# Designing a minibinder for 7,8-dihydroneopterin aldolase

The target is 7,8-dihydroneopterin aldolase from Gammaproteobacteria.

Target sequence: MLNGDKIYVEDLRVKATIGIFDWEKKIKQDVSISYEIPHDNVKAAKADAIEATTDYKSITKGIISFVENNKFELVETFAEKIAELVIKDFNIDEIRLRVSKPGALRFSKDVGVIIERDKSSYE

Starting binder: QSEEEQNQEFLNTLSPRIQRRVIRYARRRLEDPERYANFDPDENAEFFPEEDDDEDYYYRQYTYFLYYLFQNPDILRQFLRRQ

Modelled complex:
């Protein structure tokens, strides 16, 4: 039961260097990052204390720093690297992650990739 | 491959209608820089009143390309001379 609870961040906007053309390497483009990770909501609620909840603030800061300091051609590459960062560096058991370029496709809200990774992905 | 050649290569990936739009707005930026001084490639609907072009996996890409040109006037002039 508890292993179904998630904490999430939706539509984190970060300015990234992304794309296949040289001109894209000279500007920042807005990317959207959303993720879900395991959370023990009962434990956090019983304690009613910030130290008993999942530290999504530190994870999000790590994601922002990574995206701001790296350049890739594809959203797929950002997604793989972010998932690995979250699982390995923050010792998170699993993640469902969306990386996308909002408004990249007319008449759509968003277009991008969704991946799911866990610790066994990196063995 | 030079920056000029790569910029032309990108333009050539767009439909003819979008190519004409990019060229038109690049010229307008050169003619009236103040109009585009606060251009935001992510919130630009008011800068592109003709919005019914449906070819559009790349429509956001061309607004970012215009932003790049707008930030680099010498490149913008060079781009326009080739057209």
């Amino acid at each position: 039961m508890l292993n179904g609870d998630k904490i999430y961040v939706e539509d984190l906007r970060v300015k990234a260097t992304i794309g296949i053309f040289d001109w894209e390497k000279k500007i920042k483009q807005d990317v959207s990052i959303s993720y879900e990770i395991p959370h023990d909501n009962v434990k956090a609620a019983k304690a009613d204390a910030i130290e008993a909840t999942t530290d999504y603030k530190s994870i999000t800061k790590g994601i922002i720093s990574f995206v701001e300091n790296n350049k890739f051609e594809l959203v797929e590459t950002f997604a793989e690297k972010i998932a690995e960062l979250v699982i390995k560096d923050f010792n998170i058991d699993e993640i469902r992650l969306r990386v996308s370029k909002p408004g990249a496709l007319r008449f759509s809200k968003d277009v991008g990739v969704i991946i799911e990774r866990d610790k066994s992905s990196y063995e | 491959q030079s920056e000029e050649e790569q910029n032309q290569e990108f333009l050539n990936t767009l439909s003819p209608r979008i190519q004409r739009r990019v060229i038109r707005y690049a010229r307008r930026r050169l003619e009236d820089p103040e109009r585009y001084a606060n251009f935001d490639p992510d919130e630009n609907a008011e800068f592109f009143p003709e919005e019914d072009d449906d070819e559009d996996y790349y429509y956001r890409q061309y607004t970012y390309f215009l932003y790049y040109l707008f930030q680099n006037p010498d490149i913008l002039r060079q781009f326009l001379r080739r057209q």

All structures and outcomes here are computed predictions, untested by experiment.

## Binder loops and the aromatic face

What happens when the binder changes glutamate 43 to glutamine and tyrosine 57 to glutamate, at loop positions with no steady target contact?

Prediction: The candidate is superior by the score and becomes the working design. Neither new residue engages the target, but binder Tyr58 now rests against target Lys109, perhaps because its loop settles differently.

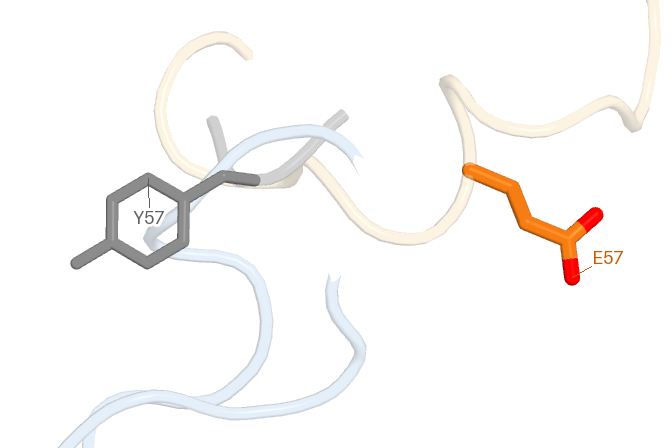
Tyrosine 57 to glutamate, with the old binder overlaid on the new pose, the old side chain gray and the new orange; target residues, blue elsewhere, are too distant to draw. In every panel, a dashed line is a polar contact in that particular model; the text follows the consensus of the predictions, so the two can differ.

Binder Phe10, in helix 1, lies against target Phe21 and Trp23. How does phenylalanine 10 to glutamine fare?

Prediction: The effect is strongly negative, and Phe10 stays. No reliable binding pose emerges. A polar amide is probably a poor partner for two aromatic rings.

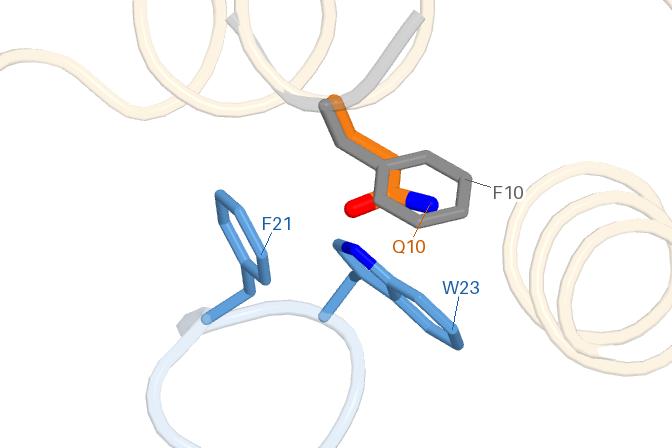
Phenylalanine 10 to glutamine, overlaid on the earlier pose beside target Phe21 and Trp23.

What about tyrosine 68 to arginine in binder helix 3, where the ring meets target Trp23, Lys26 and Ile27?

Prediction: Far inferior by the score, this candidate is dropped. It cannot be placed confidently on the target. Arginine likely sacrifices ring packing while bringing positive charge near target Lys26.

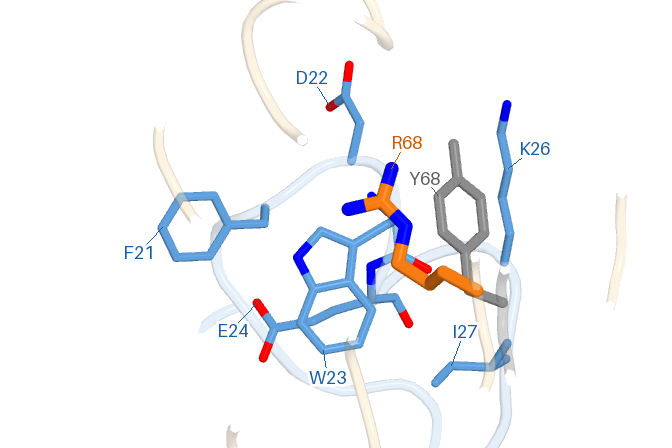
Tyrosine 68 to arginine, overlaid on the earlier pose near target Trp23, Lys26 and Ile27.

Binder Gln6, in helix 1, hydrogen-bonds to the side chain and backbone of target Asp22. What follows from glutamine 6 to asparagine with tyrosine 68 to leucine?

Prediction: The pair is strongly deleterious and is discarded. The pose is uncertain. The shorter amide may not reach, or leucine may cover less surface than the ring.

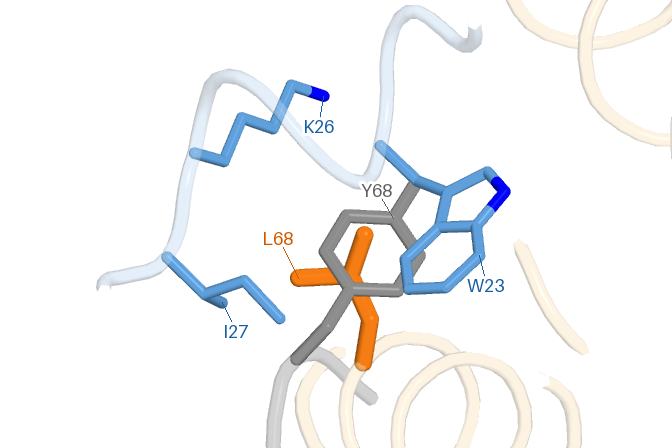
Tyrosine 68 to leucine, with target Trp23, Lys26 and Ile27.

Binder Tyr58 touches target Lys109, while helix 3's Tyr64 contacts target Trp23, Ile27 and Gln29 and hydrogen-bonds to the Asp30 backbone. How do tyrosine 58 to leucine and tyrosine 64 to arginine fare together?

Prediction: The working design remains far superior by the score. No dependable complex forms in the model. Losing Tyr64's broad packing is a plausible cause, though either replacement could contribute.

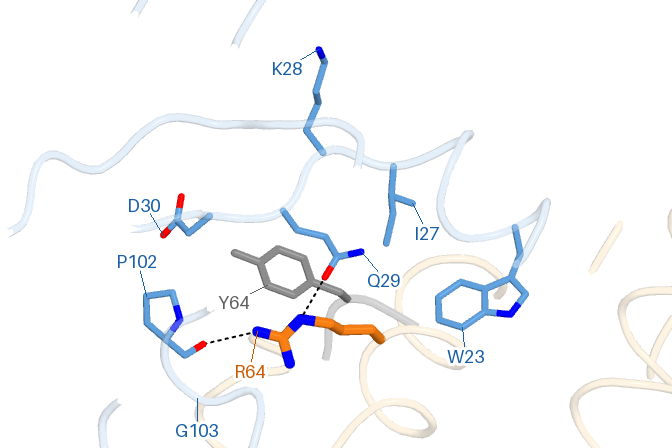
Tyrosine 64 to arginine, near target Trp23, Ile27, Gln29 and Asp30.

Binder loop residue Glu55 leans on target Phe107. What if glutamate 55 to isoleucine accompanies tyrosine 64 to leucine?

Prediction: The effect is strongly negative, so neither is kept. The pose is unresolved. Hydrophobicity alone may be insufficient at position 64, but that replacement is not isolated.

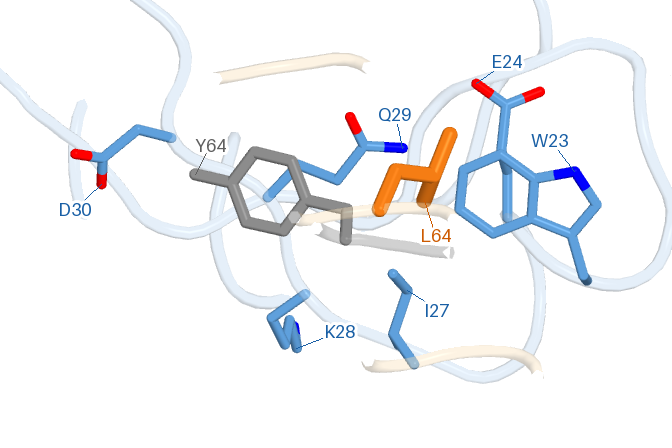
Tyrosine 64 to leucine, overlaid on the earlier pose near target Trp23, Ile27 and Gln29.

Binder loop residue Asp56 forms a salt bridge with target Arg106. What comes of aspartate 56 to arginine plus tyrosine 68 to asparagine?

Prediction: This strongly deleterious pair is set aside. The binder finds no convincing placement. Repulsion from target Arg106 and lost packing around target Trp23 are both possible reasons.

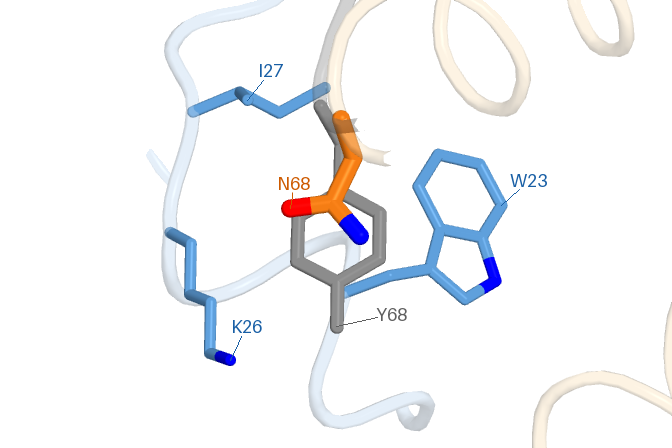
Tyrosine 68 to asparagine, with target Trp23, Lys26 and Ile27.

## The target's Arg106 loop and binder helix 2

Binder loop residue Ser15 hydrogen-bonds to target Arg106. What does serine 15 to lysine do?

Prediction: It is far inferior by the score, and Ser15 stays. Lys15 has no lasting target contact, and binder Tyr58, Tyr59 and Arg60 lose interactions with target Lys109, Ala104 and Gly103, respectively. A long, positive side chain near Arg106 may unsettle this whole patch.

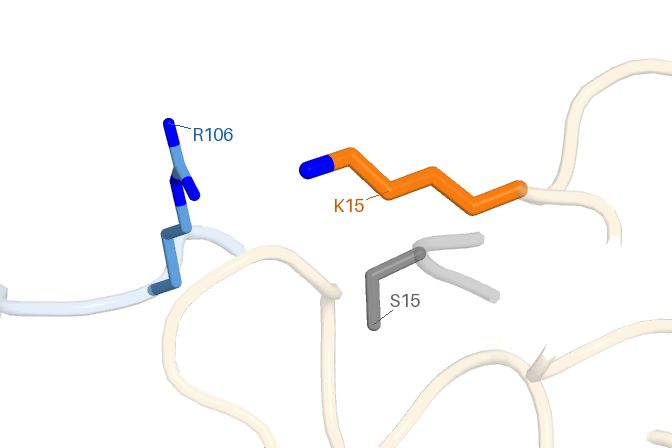
Serine 15 to lysine, beside target Arg106.

Binder Glu31, in helix 2, has no regular target partner. How does glutamate 31 to arginine compare?

Prediction: The replacement is beneficial and joins the working design. Arg31 also lacks a partner, but binder Gln61 gains a backbone-to-backbone hydrogen bond with target Gly103, suggesting an indirect effect.

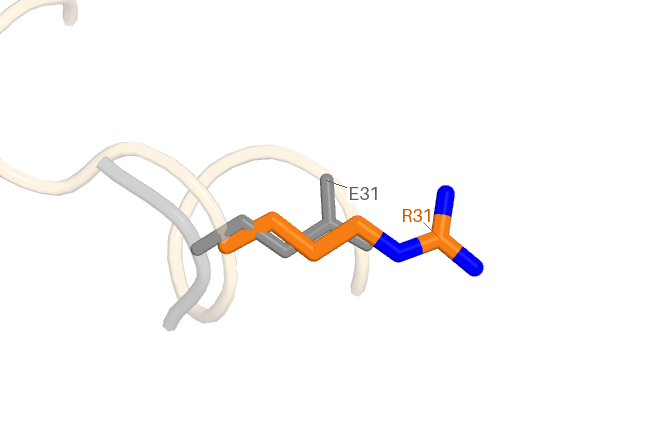
Glutamate 31 to arginine, with no target residue near enough to draw.

What about aspartate 56 to glutamate, which lengthens the binder's salt-bridge partner for target Arg106?

Prediction: The change is about neutral, and Asp56 is retained. Glu56 preserves the bridge and adds packing against target Arg106 and Phe107. Either acid appears to suit this position.

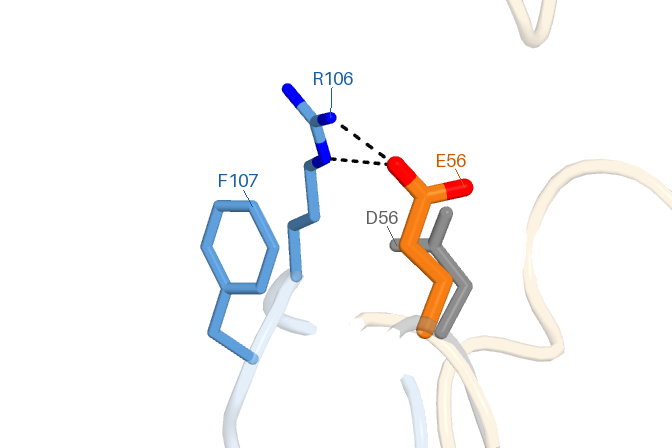
Aspartate 56 to glutamate, with target Arg106 and Phe107.

## The target's Trp23 patch and the binder's periphery

How does phenylalanine 10 to methionine fare where the binder meets target Phe21 and Trp23?

Prediction: The effect is strongly negative, and the candidate is dropped. Its pose is unreliable. Since both glutamine and hydrophobic methionine fall short, the flat, rigid ring probably matters.

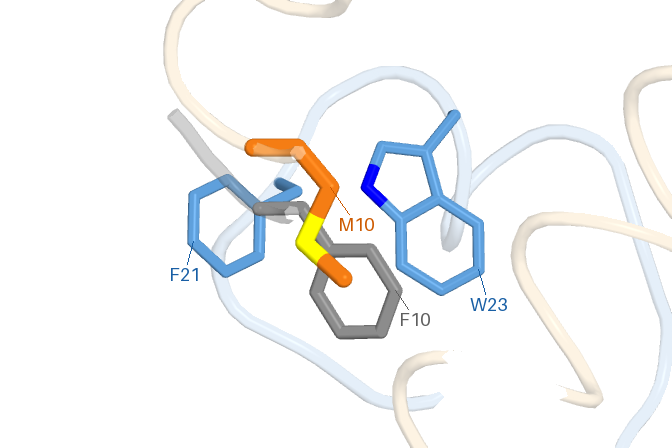
Phenylalanine 10 to methionine, with target Phe21 and Trp23.

Binder Asp56 pairs with target Arg106, and binder Tyr64 hydrogen-bonds to the target's Asp30 backbone. What follows from aspartate 56 to asparagine with tyrosine 64 to phenylalanine?

Prediction: The candidate is inferior by the score and is not kept. Asn56 only grazes target Arg106. Phe64 still packs against target Trp23, Ile27 and Gln29 but loses the hydrogen bond. The missing charge, the missing hydroxyl or both could be responsible.

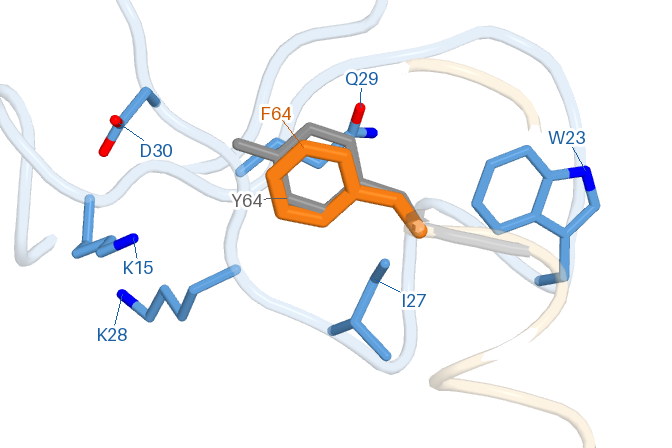
Tyrosine 64 to phenylalanine, near target Trp23, Ile27, Gln29 and Asp30.

Binder Gln71, in helix 3, makes no consistent target contact. What does glutamine 71 to leucine do?

Prediction: It is strongly deleterious, so Gln71 stays. Leu71 is likewise unengaged. Binder Asp42 gains packing against target Asp30, but binder Ser15 and Asp56 lose their bonds to target Arg106, and binder Tyr58 leaves target Lys109. Contacts at position 71 do not explain these shifts.

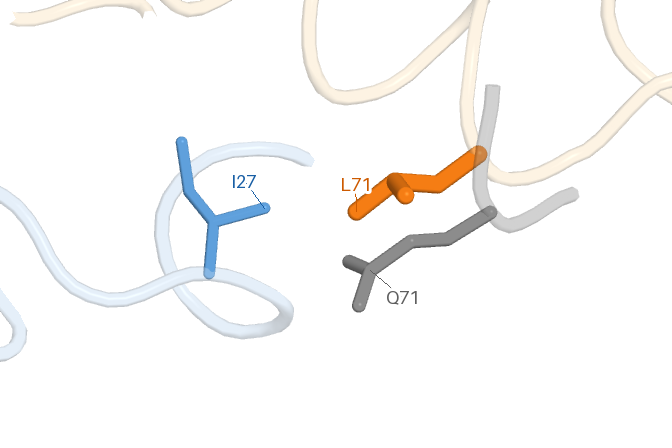
Glutamine 71 to leucine, with target Ile27.

What about asparagine 44 to proline and glutamate 51 to aspartate, both at binder loop positions without stable target contacts?

Prediction: The effect is positive, and both enter the working design. Neither gains a target partner, so the contacts offer no explanation. Proline might stiffen the loop, but it is not tested alone.

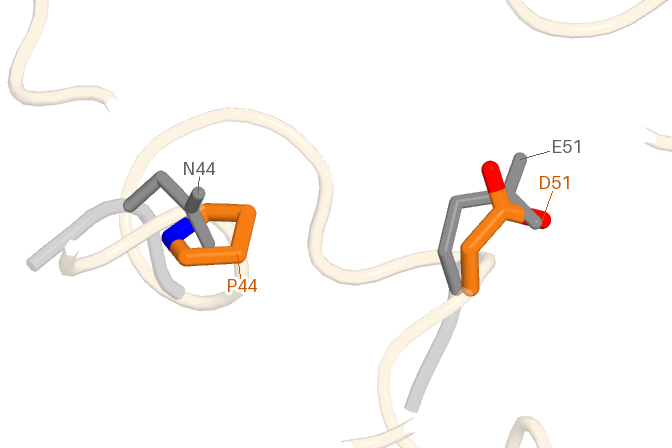
Asparagine 44 to proline and glutamate 51 to aspartate, with no target residue near enough to draw.

Binder Tyr25, in helix 2, has no steady target contact, while helix 3's Gln61 hydrogen-bonds to target Glu24 and Gly103. How do tyrosine 25 to arginine and glutamine 61 to tyrosine fare together?

Prediction: Superior by the score, this candidate becomes the working design. Arg25 remains unengaged. Tyr61 keeps both hydrogen bonds and adds packing against target Trp23, Glu24 and Ala104, although binder Glu55 and Arg60 stop packing against target Phe107 and Gly103, respectively. The ring plausibly helps by covering more surface while retaining polar bonding, but Arg25 may share the credit.

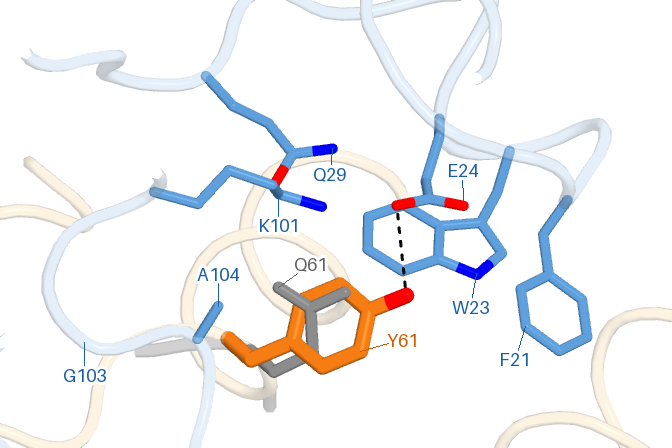
Glutamine 61 to tyrosine, among target Trp23, Glu24, Gly103 and Ala104.

## Charged contacts and the target's Gly103 backbone

Binder Asp56 pairs with target Arg106, and binder Tyr58 rests on target Lys109. What comes of aspartate 56 to tyrosine with tyrosine 58 to aspartate?

Prediction: The pair is deleterious and is discarded. Asp58 still touches target Lys109, but Tyr56 holds no steady contact, and binder Tyr68 loses target Ile27. The lost salt bridge is a likely contributor.

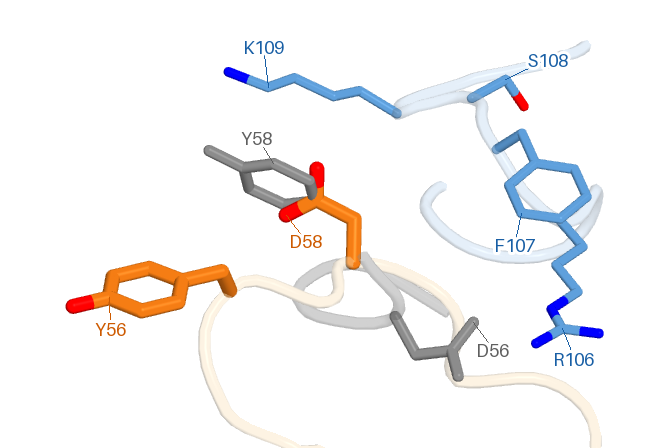
Aspartate 56 to tyrosine and tyrosine 58 to aspartate, near target Arg106, Phe107 and Lys109.

Binder Arg17, in helix 2, sits near the like-charged target Arg106, and helix 3's Arg60 shares a backbone hydrogen bond with target Gly103. What if arginine 17 to isoleucine accompanies arginine 60 to tyrosine?

Prediction: The effect is negative, and both arginines stay. Ile17 removes the like-charge pairing without making a contact. Tyr60 keeps the backbone bond, packs against target Pro102 and Gly103, and hydrogen-bonds to the Pro102 backbone. These apparent gains leave the decline unexplained, though binder Tyr68's loss of target Ile27 may matter.

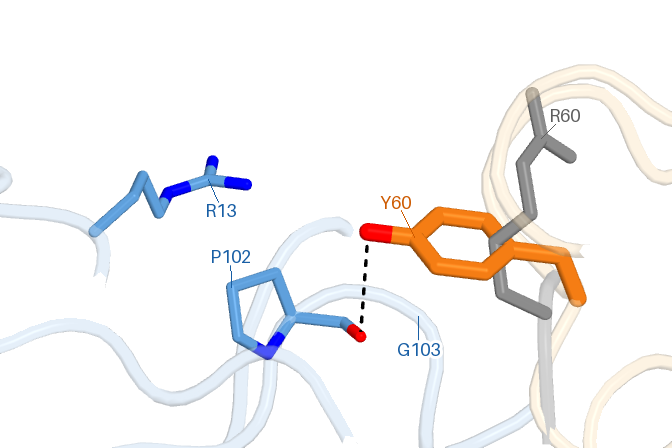
Arginine 60 to tyrosine, with target Arg13, Pro102 and Gly103.

Binder Glu3, in helix 1, forms a salt bridge with target Lys26. How does glutamate 3 to methionine fare alongside arginine 60 to histidine, next to target Gly103?

Prediction: The candidate is far inferior by the score and is dropped. No trustworthy pose emerges. Methionine cannot form the salt bridge, which may contribute, but histidine's role cannot be separated.

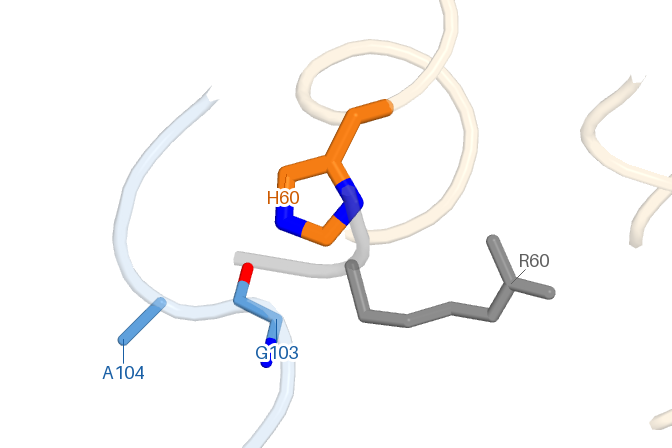
Arginine 60 to histidine, overlaid on the earlier pose beside target Gly103 and Ala104.

## The whole interface

The best design carries Arg25, Arg31, Gln43, Pro44, Asp51, Glu57 and Tyr61. It is far superior to the start by the score, with a confidently predicted interface.

Final binder: QSEEEQNQEFLNTLSPRIQRRVIRRARRRLRDPERYANFDPDQPAEFFPEDDDDEDEYYRYYTYFLYYLFQNPDILRQFLRRQ

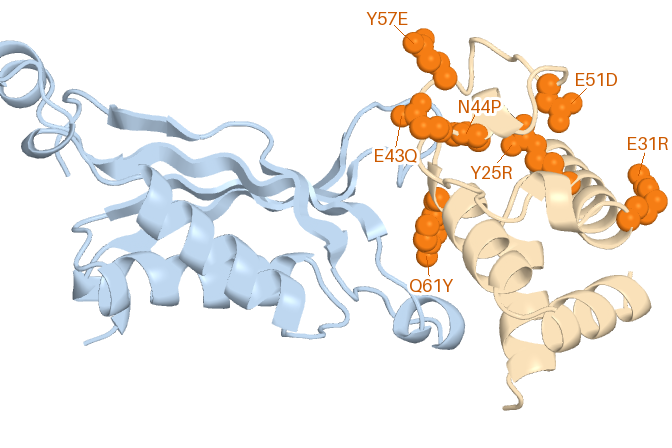
The final complex, with the target pale blue, the binder pale orange and side chains that differ from the start as orange spheres.

The predictions favor a cluster of binder aromatics around target Trp23 and Ile27: Phe10, Tyr61, Tyr64 and Tyr68, alongside the untested Phe65 and Tyr67. Single replacements support the rings at 10 and 68, whereas the evidence for tyrosines at 61 and 64, which combine packing with hydrogen bonding, comes from paired changes.

Around this cluster, they favor a small polar residue at binder position 15 and an acid at 56, both facing target Arg106. The best design also keeps salt bridges from binder Glu3 and Asp42 to target Lys26 and Lys15, and backbone bonds from positions 60 and 61 to target Gly103.

They disfavor removing the rings at binder positions 10, 64 or 68, placing positive charge at 15 or 56, and leucine at 71. Positions without direct contacts deserve care, since replacing them can move the predicted outcome either way.